Designing a minibinder against a bacterial putative pre-16S rRNA nuclease

Target sequence: MGILAIDFGLKRIGIAGSDDLGIASHPVKLLFNDSKEEYFDDILSIIGEREPDLILVGLPIKDDGRLKIQTDIENFAKKLMKLTSIKVTYWNENFTSKEADEILIKMNVSRKKRKSFQDMLAACLIIDSYLRSQK

Starting binder sequence: QTAIERKILEILEFFLDEFEEAAKDEEKREEALELLDIAVDFFEEFLKNVHDPETERLFRRFVSLRDRLQ

Nothing here was measured: every structure and every effect on binding is a computed prediction.

Candidate 1. Is the binder with F42->L + N49->Q predicted to be stronger or weaker than the starting design? Result: Neither, about on par. In the binder's second helix, F42 rests against target L104, V109 and F117, while the smaller leucine keeps a greasy contact through M107 and F117. Position 49 leaves target M107 and only grazes K106. The starting sequence remains the working design.

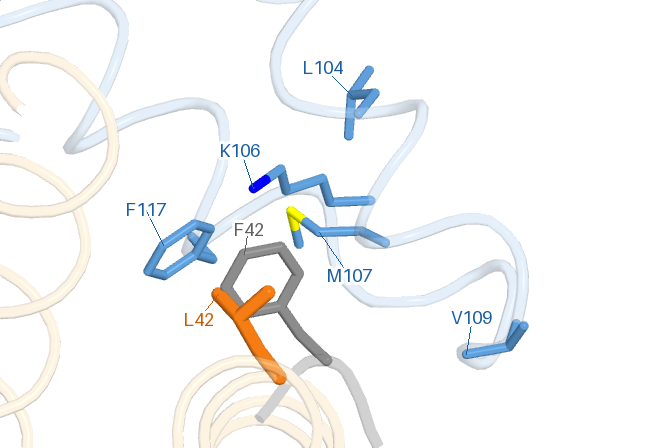
F42->L near target L104, M107, V109 and F117, with the old side chain gray, the new one orange and target residues blue. These views use one predicted model apiece and draw its polar contacts as dashes; the description keeps to bonds found in a majority of the models.

Candidate 2. Does F14->Y + F15->Y help or harm predicted binding? Result: Neither, really. In the first helix, F14 covers the target strand at P27, V28 and K29, and F15 meets target L30, F117 and M120. Each swap adds a hydroxyl, but the variant cannot be placed reliably, so its contacts are unknown. Neither swap is kept.

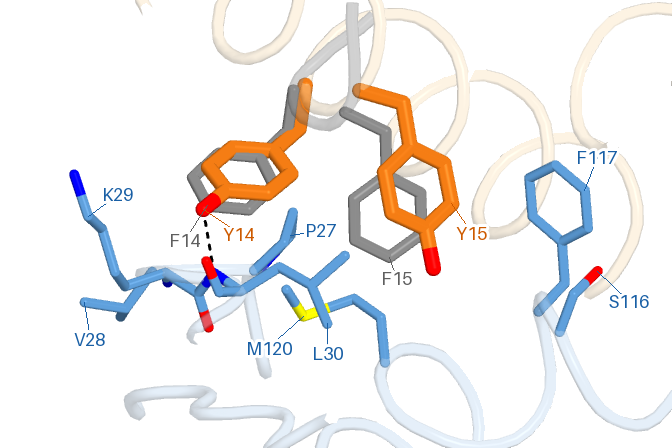
F14->Y + F15->Y near target P27, K29, L30 and F117.

Candidate 3. How does F19->L + E45->Q affect predicted recognition of the target? Result: Recognition looks essentially the same. Position 19 only brushes the target with either side chain. Neutral Q45 gives up a salt bridge to target K113, while binder E18 gains contacts with target K29 and L30. These changes may offset each other, and the working design stays.

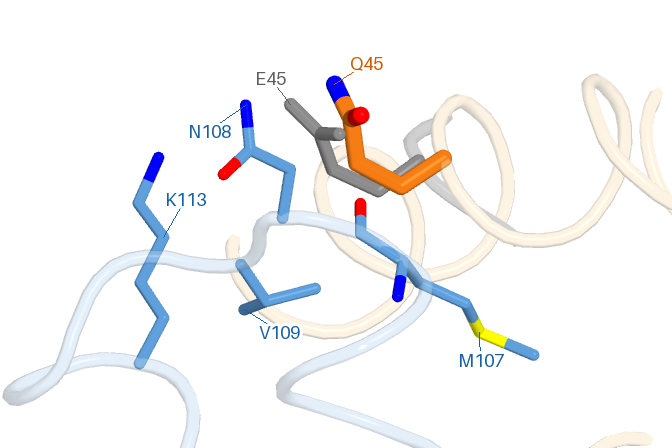
E45->Q near target M107, N108, V109 and K113.

Candidate 4. Does I4->V + F19->Y + F42->L hurt predicted binding? Result: No, it is essentially unchanged. Valine shortens the side chain that meets target I103, tyrosine adds a hydroxyl at the fringe, and leucine shrinks the group facing target F117. With no trustworthy pose, their separate effects cannot be read. None is kept.

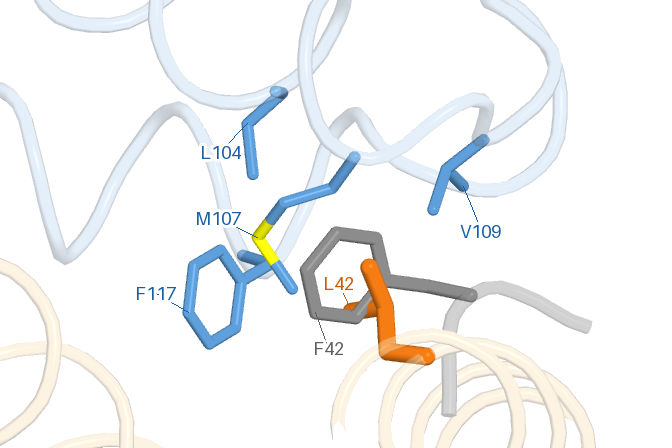
F42->L near target L104, M107, V109 and F117.

Candidate 5. Is F15->Q + K28->F + I38->N predicted to bind more strongly or more weakly than the working design? Result: More strongly. Q15 stays against target F117 and adds a hydrogen bond to the backbone of S116, which phenylalanine's side chain cannot make. In the binder's loop, F28 offers a ring to target F32 and reaches D34. Position 38 goes from skimming target S116 and M120 to lying against K113. Any of the three could be responsible, and all enter the working design.

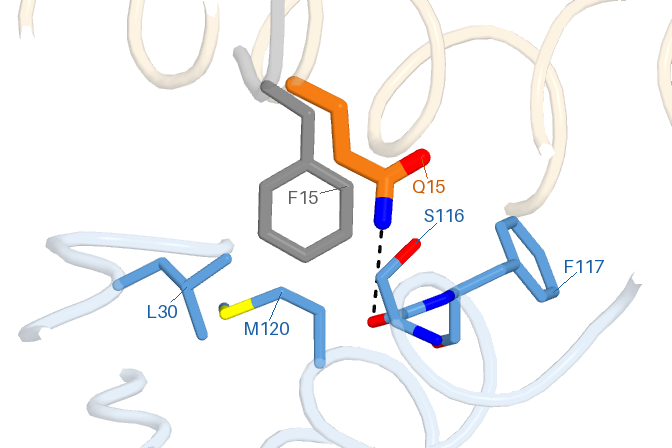
F15->Q near target L30, S116, F117 and M120.

Candidate 6. Is F28->M + L35->A expected to help or harm binding? Result: It harms. M28 keeps target F32 but loses D34. In the second helix, L35 lies against target R12, F32 and S116, whereas alanine hardly reaches S116. Thinner coverage around F32 is a plausible cause, and both swaps are dropped.

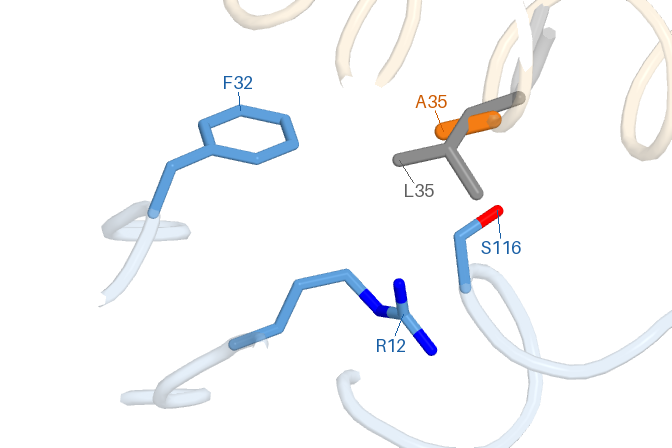
L35->A near target R12, F32 and S116.

Candidate 7. What does N49->Q do to modelled recognition? Result: Recognition improves. N49 now has no lasting contact, and glutamine, longer by a methylene, just reaches target K106 and M107. Such light contact explains little, but the swap acts alone here, unlike in candidate 1, where the background also differs. Q49 is carried forward.

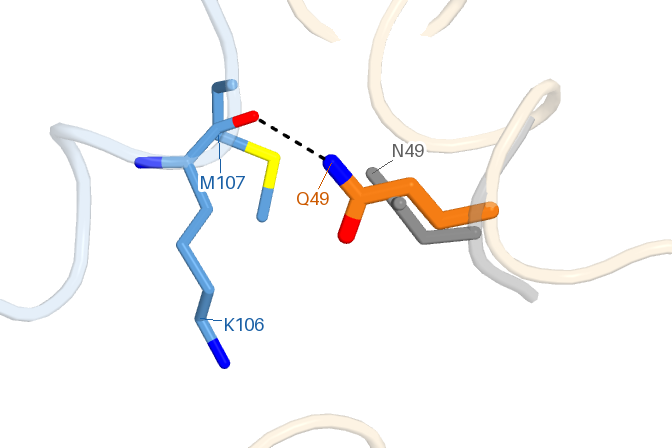
N49->Q near target K106 and M107.

Candidate 8. Is I4->L + E18->R predicted to hurt binding? Result: Yes, severely. I4 only grazes target I103, but E18 forms a salt bridge with target K29 and a hydrogen bond to the backbone of L30. Arginine would bring a positive charge close to that lysine. Repulsion is only a guess, since the variant has no reliable pose and L4 may contribute. Both swaps are discarded.

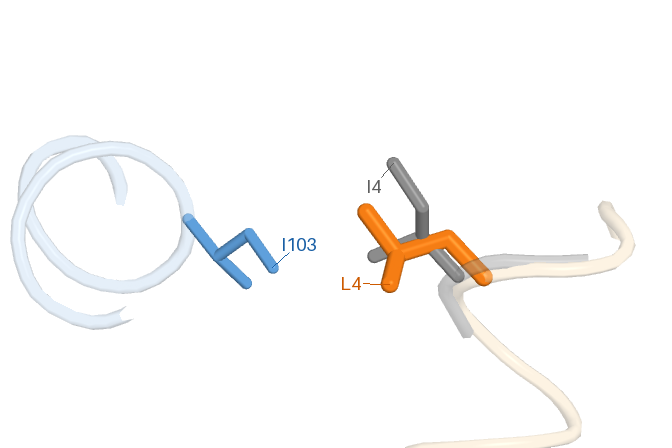
I4->L near target I103, with the variant laid onto the earlier design's pose.

Candidate 9. Does E31->P + E45->D give a stronger or weaker predicted binder? Result: Much weaker. E31 pairs with target R12 and touches F32, while E45 lies against target M107 and V109. Proline removes a charge and may distort the second helix, and aspartate has less reach than glutamate. No dependable pose is available to test either idea, and the working design stands.

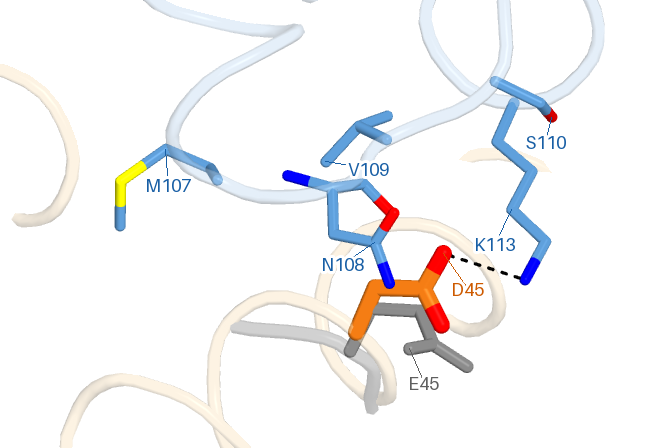
E45->D near target M107, N108, V109 and K113.

Candidate 10. Does N38->F help or harm computed binding? Result: It harms. N38 touches target K113, while the ring spreads over L104, V109, K113, R114 and F117. Elsewhere, binder E18 loses its hydrogen bond to target L30, and binder A22 leaves target F32. The added bulk may shift the binder at the expense of these contacts. N38 stays.

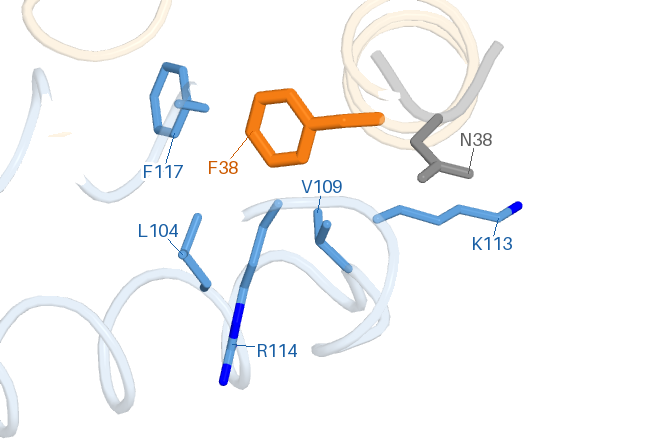
N38->F near target L104, V109, K113, R114 and F117, with the old binder laid onto the new pose.

Candidate 11. What effect is E31->Q + L35->D expected to have on recognition? Result: Recognition improves. The salt bridge to target R12 moves one helical turn, from binder position 31 to 35. Q31 still touches target F32, and D35 still touches S116. Position 35 may be the better place for an acid, although the swaps are not tested separately. Both join the working design.

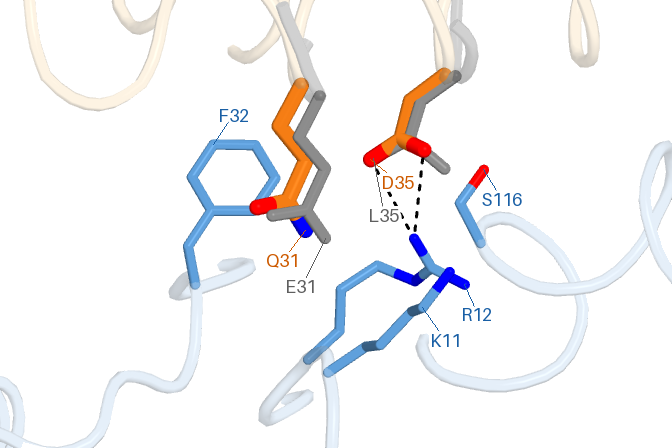
L35->D + E31->Q near target R12, F32 and S116.

Candidate 12. Does K7->T hurt modelled binding? Result: Yes, badly. From the first helix, K7 hydrogen bonds to both the side chain and backbone of target S25. Threonine keeps contact with target C124 and bonds to D128, but loses S25, and binder Q15 also loses its hold on target S116 and F117. Lysine's long reach and amino group appear important, so K7 stays.

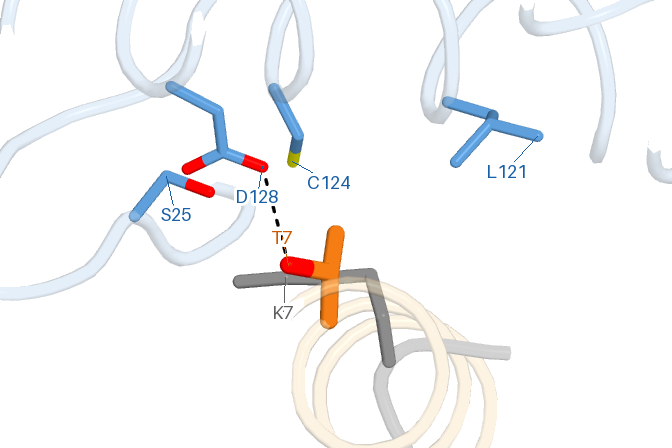
K7->T near target S25, C124 and D128.

Candidate 13. Is D35->L + D41->E predicted to be stronger or weaker than the working design? Result: Far weaker. Leucine regains target F32 but cannot form a salt bridge with R12, which Q31 cannot supply either. E41 preserves the pairing with target K113, while binder E34 loses its bridge to K112. The unpaired R12 is a likely cause, though E41 may share the blame. Neither swap is kept.

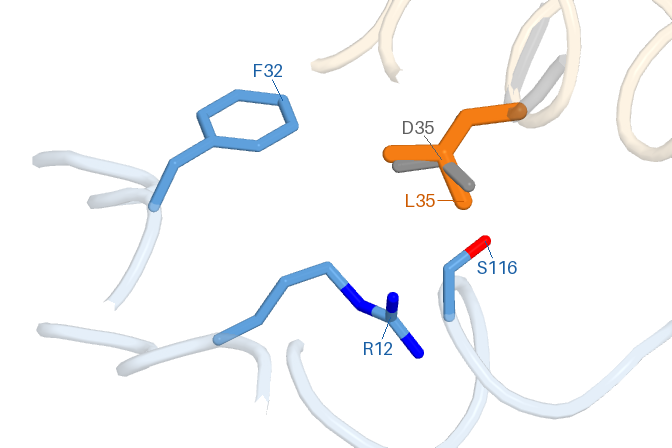
D35->L near target R12, F32 and S116.

Candidate 14. Is E10->D + F14->Y computed to help or harm binding? Result: It harms greatly. The shorter D10 keeps target P27 but loses H26, hydrogen bond included. Y14 leaves target V28 and bonds to the backbone of L30, a bond that binder E18 loses. Tyrosine causes no evident loss in candidate 2, which points tentatively to D10, although that background differs. Both swaps are set aside.

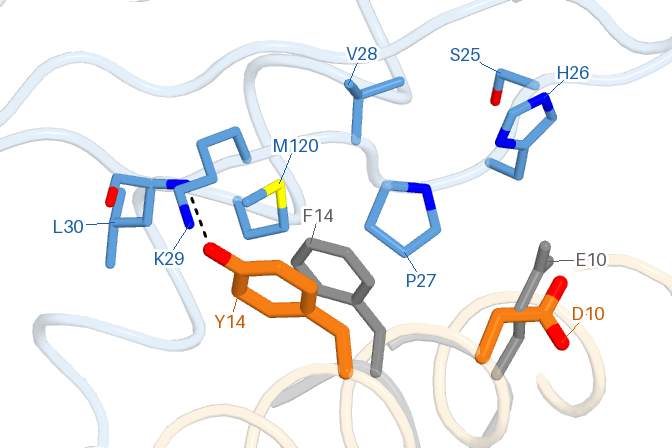
F14->Y + E10->D near target H26, P27, V28 and L30.

Candidate 15. How does E34->I change predicted recognition? Result: Recognition suffers. In the second helix, E34 forms a salt bridge with target K112, while isoleucine finds no stable partner. Binder I8, E18 and A22 also lose contacts. An acid seems to suit this positively charged stretch of the target, and E34 is retained.

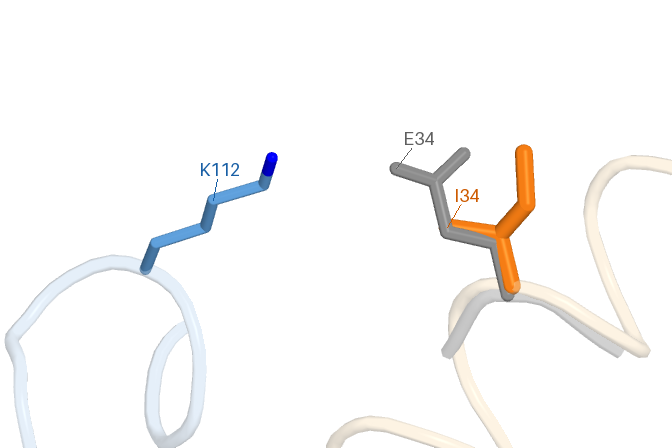
E34->I near target K112.

Candidate 16. Is I11->L + F28->D + Q49->M expected to hurt binding? Result: Yes, by a wide margin. I11 nestles among target F117, M120, L121 and C124; leucine, branched differently, trades M120 and C124 for P27. D28 abandons target F32, and its charge may be unwelcome near target D34. M49 settles against target M107. Lost hydrophobic packing at 11 or 28 could explain the drop, and all three swaps are rejected.

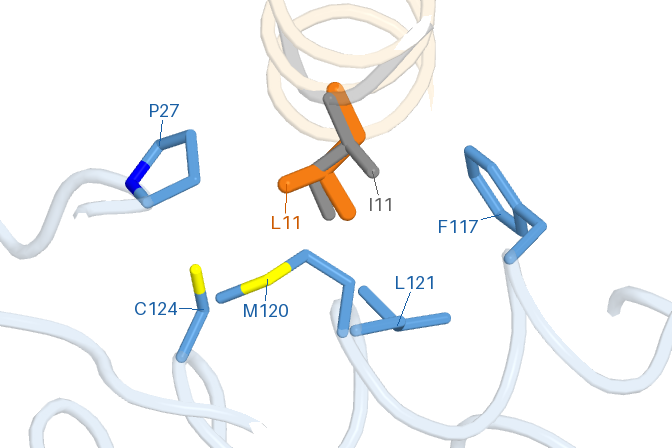
I11->L near target P27, F117, M120, L121 and C124.

Candidate 17. Is the E5->D variant a stronger or weaker binder in the prediction? Result: Stronger. Neither acid holds a consistent contact from this spot early in the first helix, and binder I8 loses touch with target I103. The contacts do not explain the gain. D5 enters the working design.

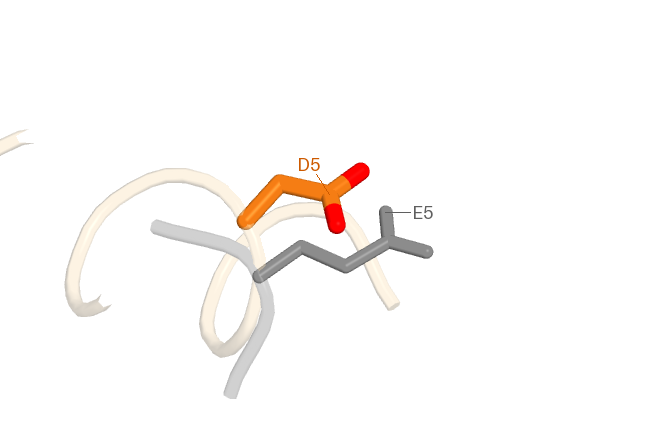
E5->D, with no target residue close enough to be drawn.

Candidate 18. Does F14->V + E18->A + A22->G help or harm predicted binding? Result: It helps. V14 covers the target strand from P27 to L30. A18 touches target L30 but gives up the K29 salt bridge and the backbone hydrogen bond, and position 22 still only brushes F32. Binder K7 gains a bridge to target D128, and binder I11 reaches P27. Smaller side chains may let the first helix settle more snugly, and all three are carried forward.

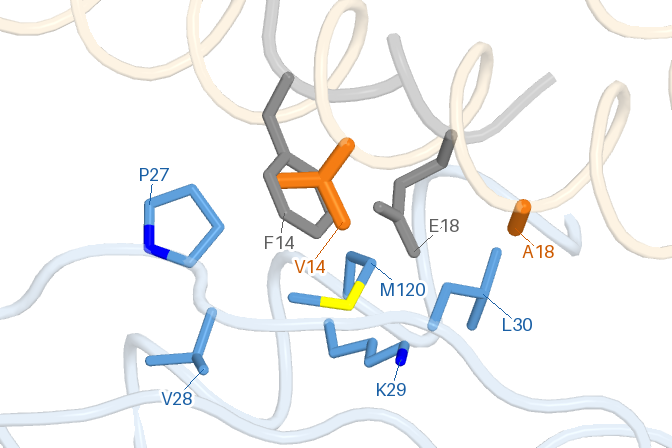
F14->V + E18->A near target P27, V28, K29 and L30.

Candidate 19. What does E27->R + F42->L mean for computed recognition? Result: Recognition improves. In the binder's loop, E27 sits near the like charge of target D34, whereas arginine forms salt bridges with target D34 and E38. L42 loses target L104 but keeps M107, V109, R114 and F117. Since L42 brings no gain in candidates 1 and 4, the charge reversal is the likelier cause, though it is not isolated. Both swaps are kept.

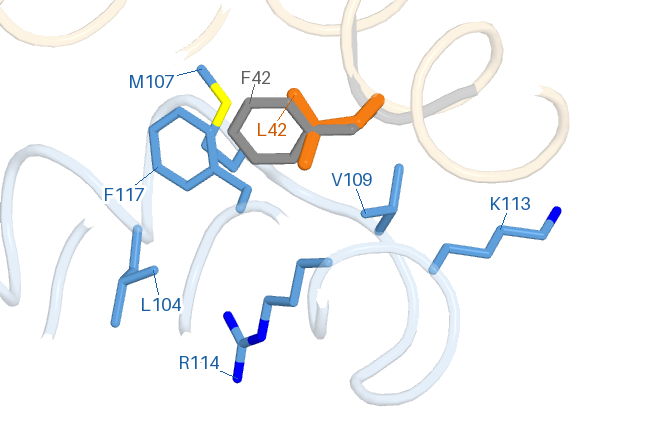
F42->L near target L104, M107, V109, R114 and F117.

Candidate 19 is the best design overall. It is predicted to bind far better than the starting design, and its interface is modelled with confidence.

Final binder sequence: QTAIDRKILEILEVQLDAFEEGAKDERFREQALEDLDNAVDLFEEFLKQVHDPETERLFRRFVSLRDRLQ

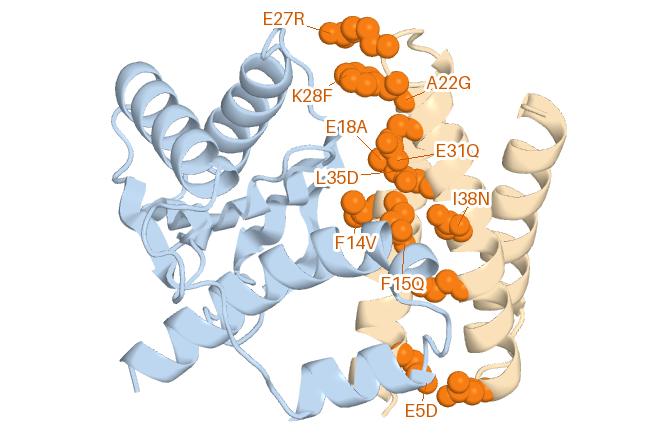
The final complex, with the target pale blue, the binder pale orange and side chains that differ from the start shown as orange spheres.

The predictions favor a hydrophobic center in which binder I8, I11, L12, L42 and F46 together cover target I103, M107, F117, M120 and L121. Along the target strand from P27 to L30, they favor compact side chains such as V14 and A18. Target F32 appears to suit an aromatic ring at binder position 28.

Around that center, the favored polar groups match their neighbors. Binder K7 hydrogen bonds to target S25, Q15 to S116, and Q49 to the backbone of K106. Binder acids D35, D41 and D5 pair with target R12, K113 and K106, while binder R27 meets target D34 and E38. Glutamate is preferred to isoleucine at binder position 34, although its bridge to target K112 is not seen in the final model.

Single swaps argue against threonine at binder position 7 and a bulky ring at 38. Combined swaps warn, less certainly, against shortening E10, placing arginine at 18 or proline at 31, losing the ring at 28, and leaving target R12 without an acid. For this target, the predictions favor well-placed charges and side chains that fit over simply adding hydrophobic bulk.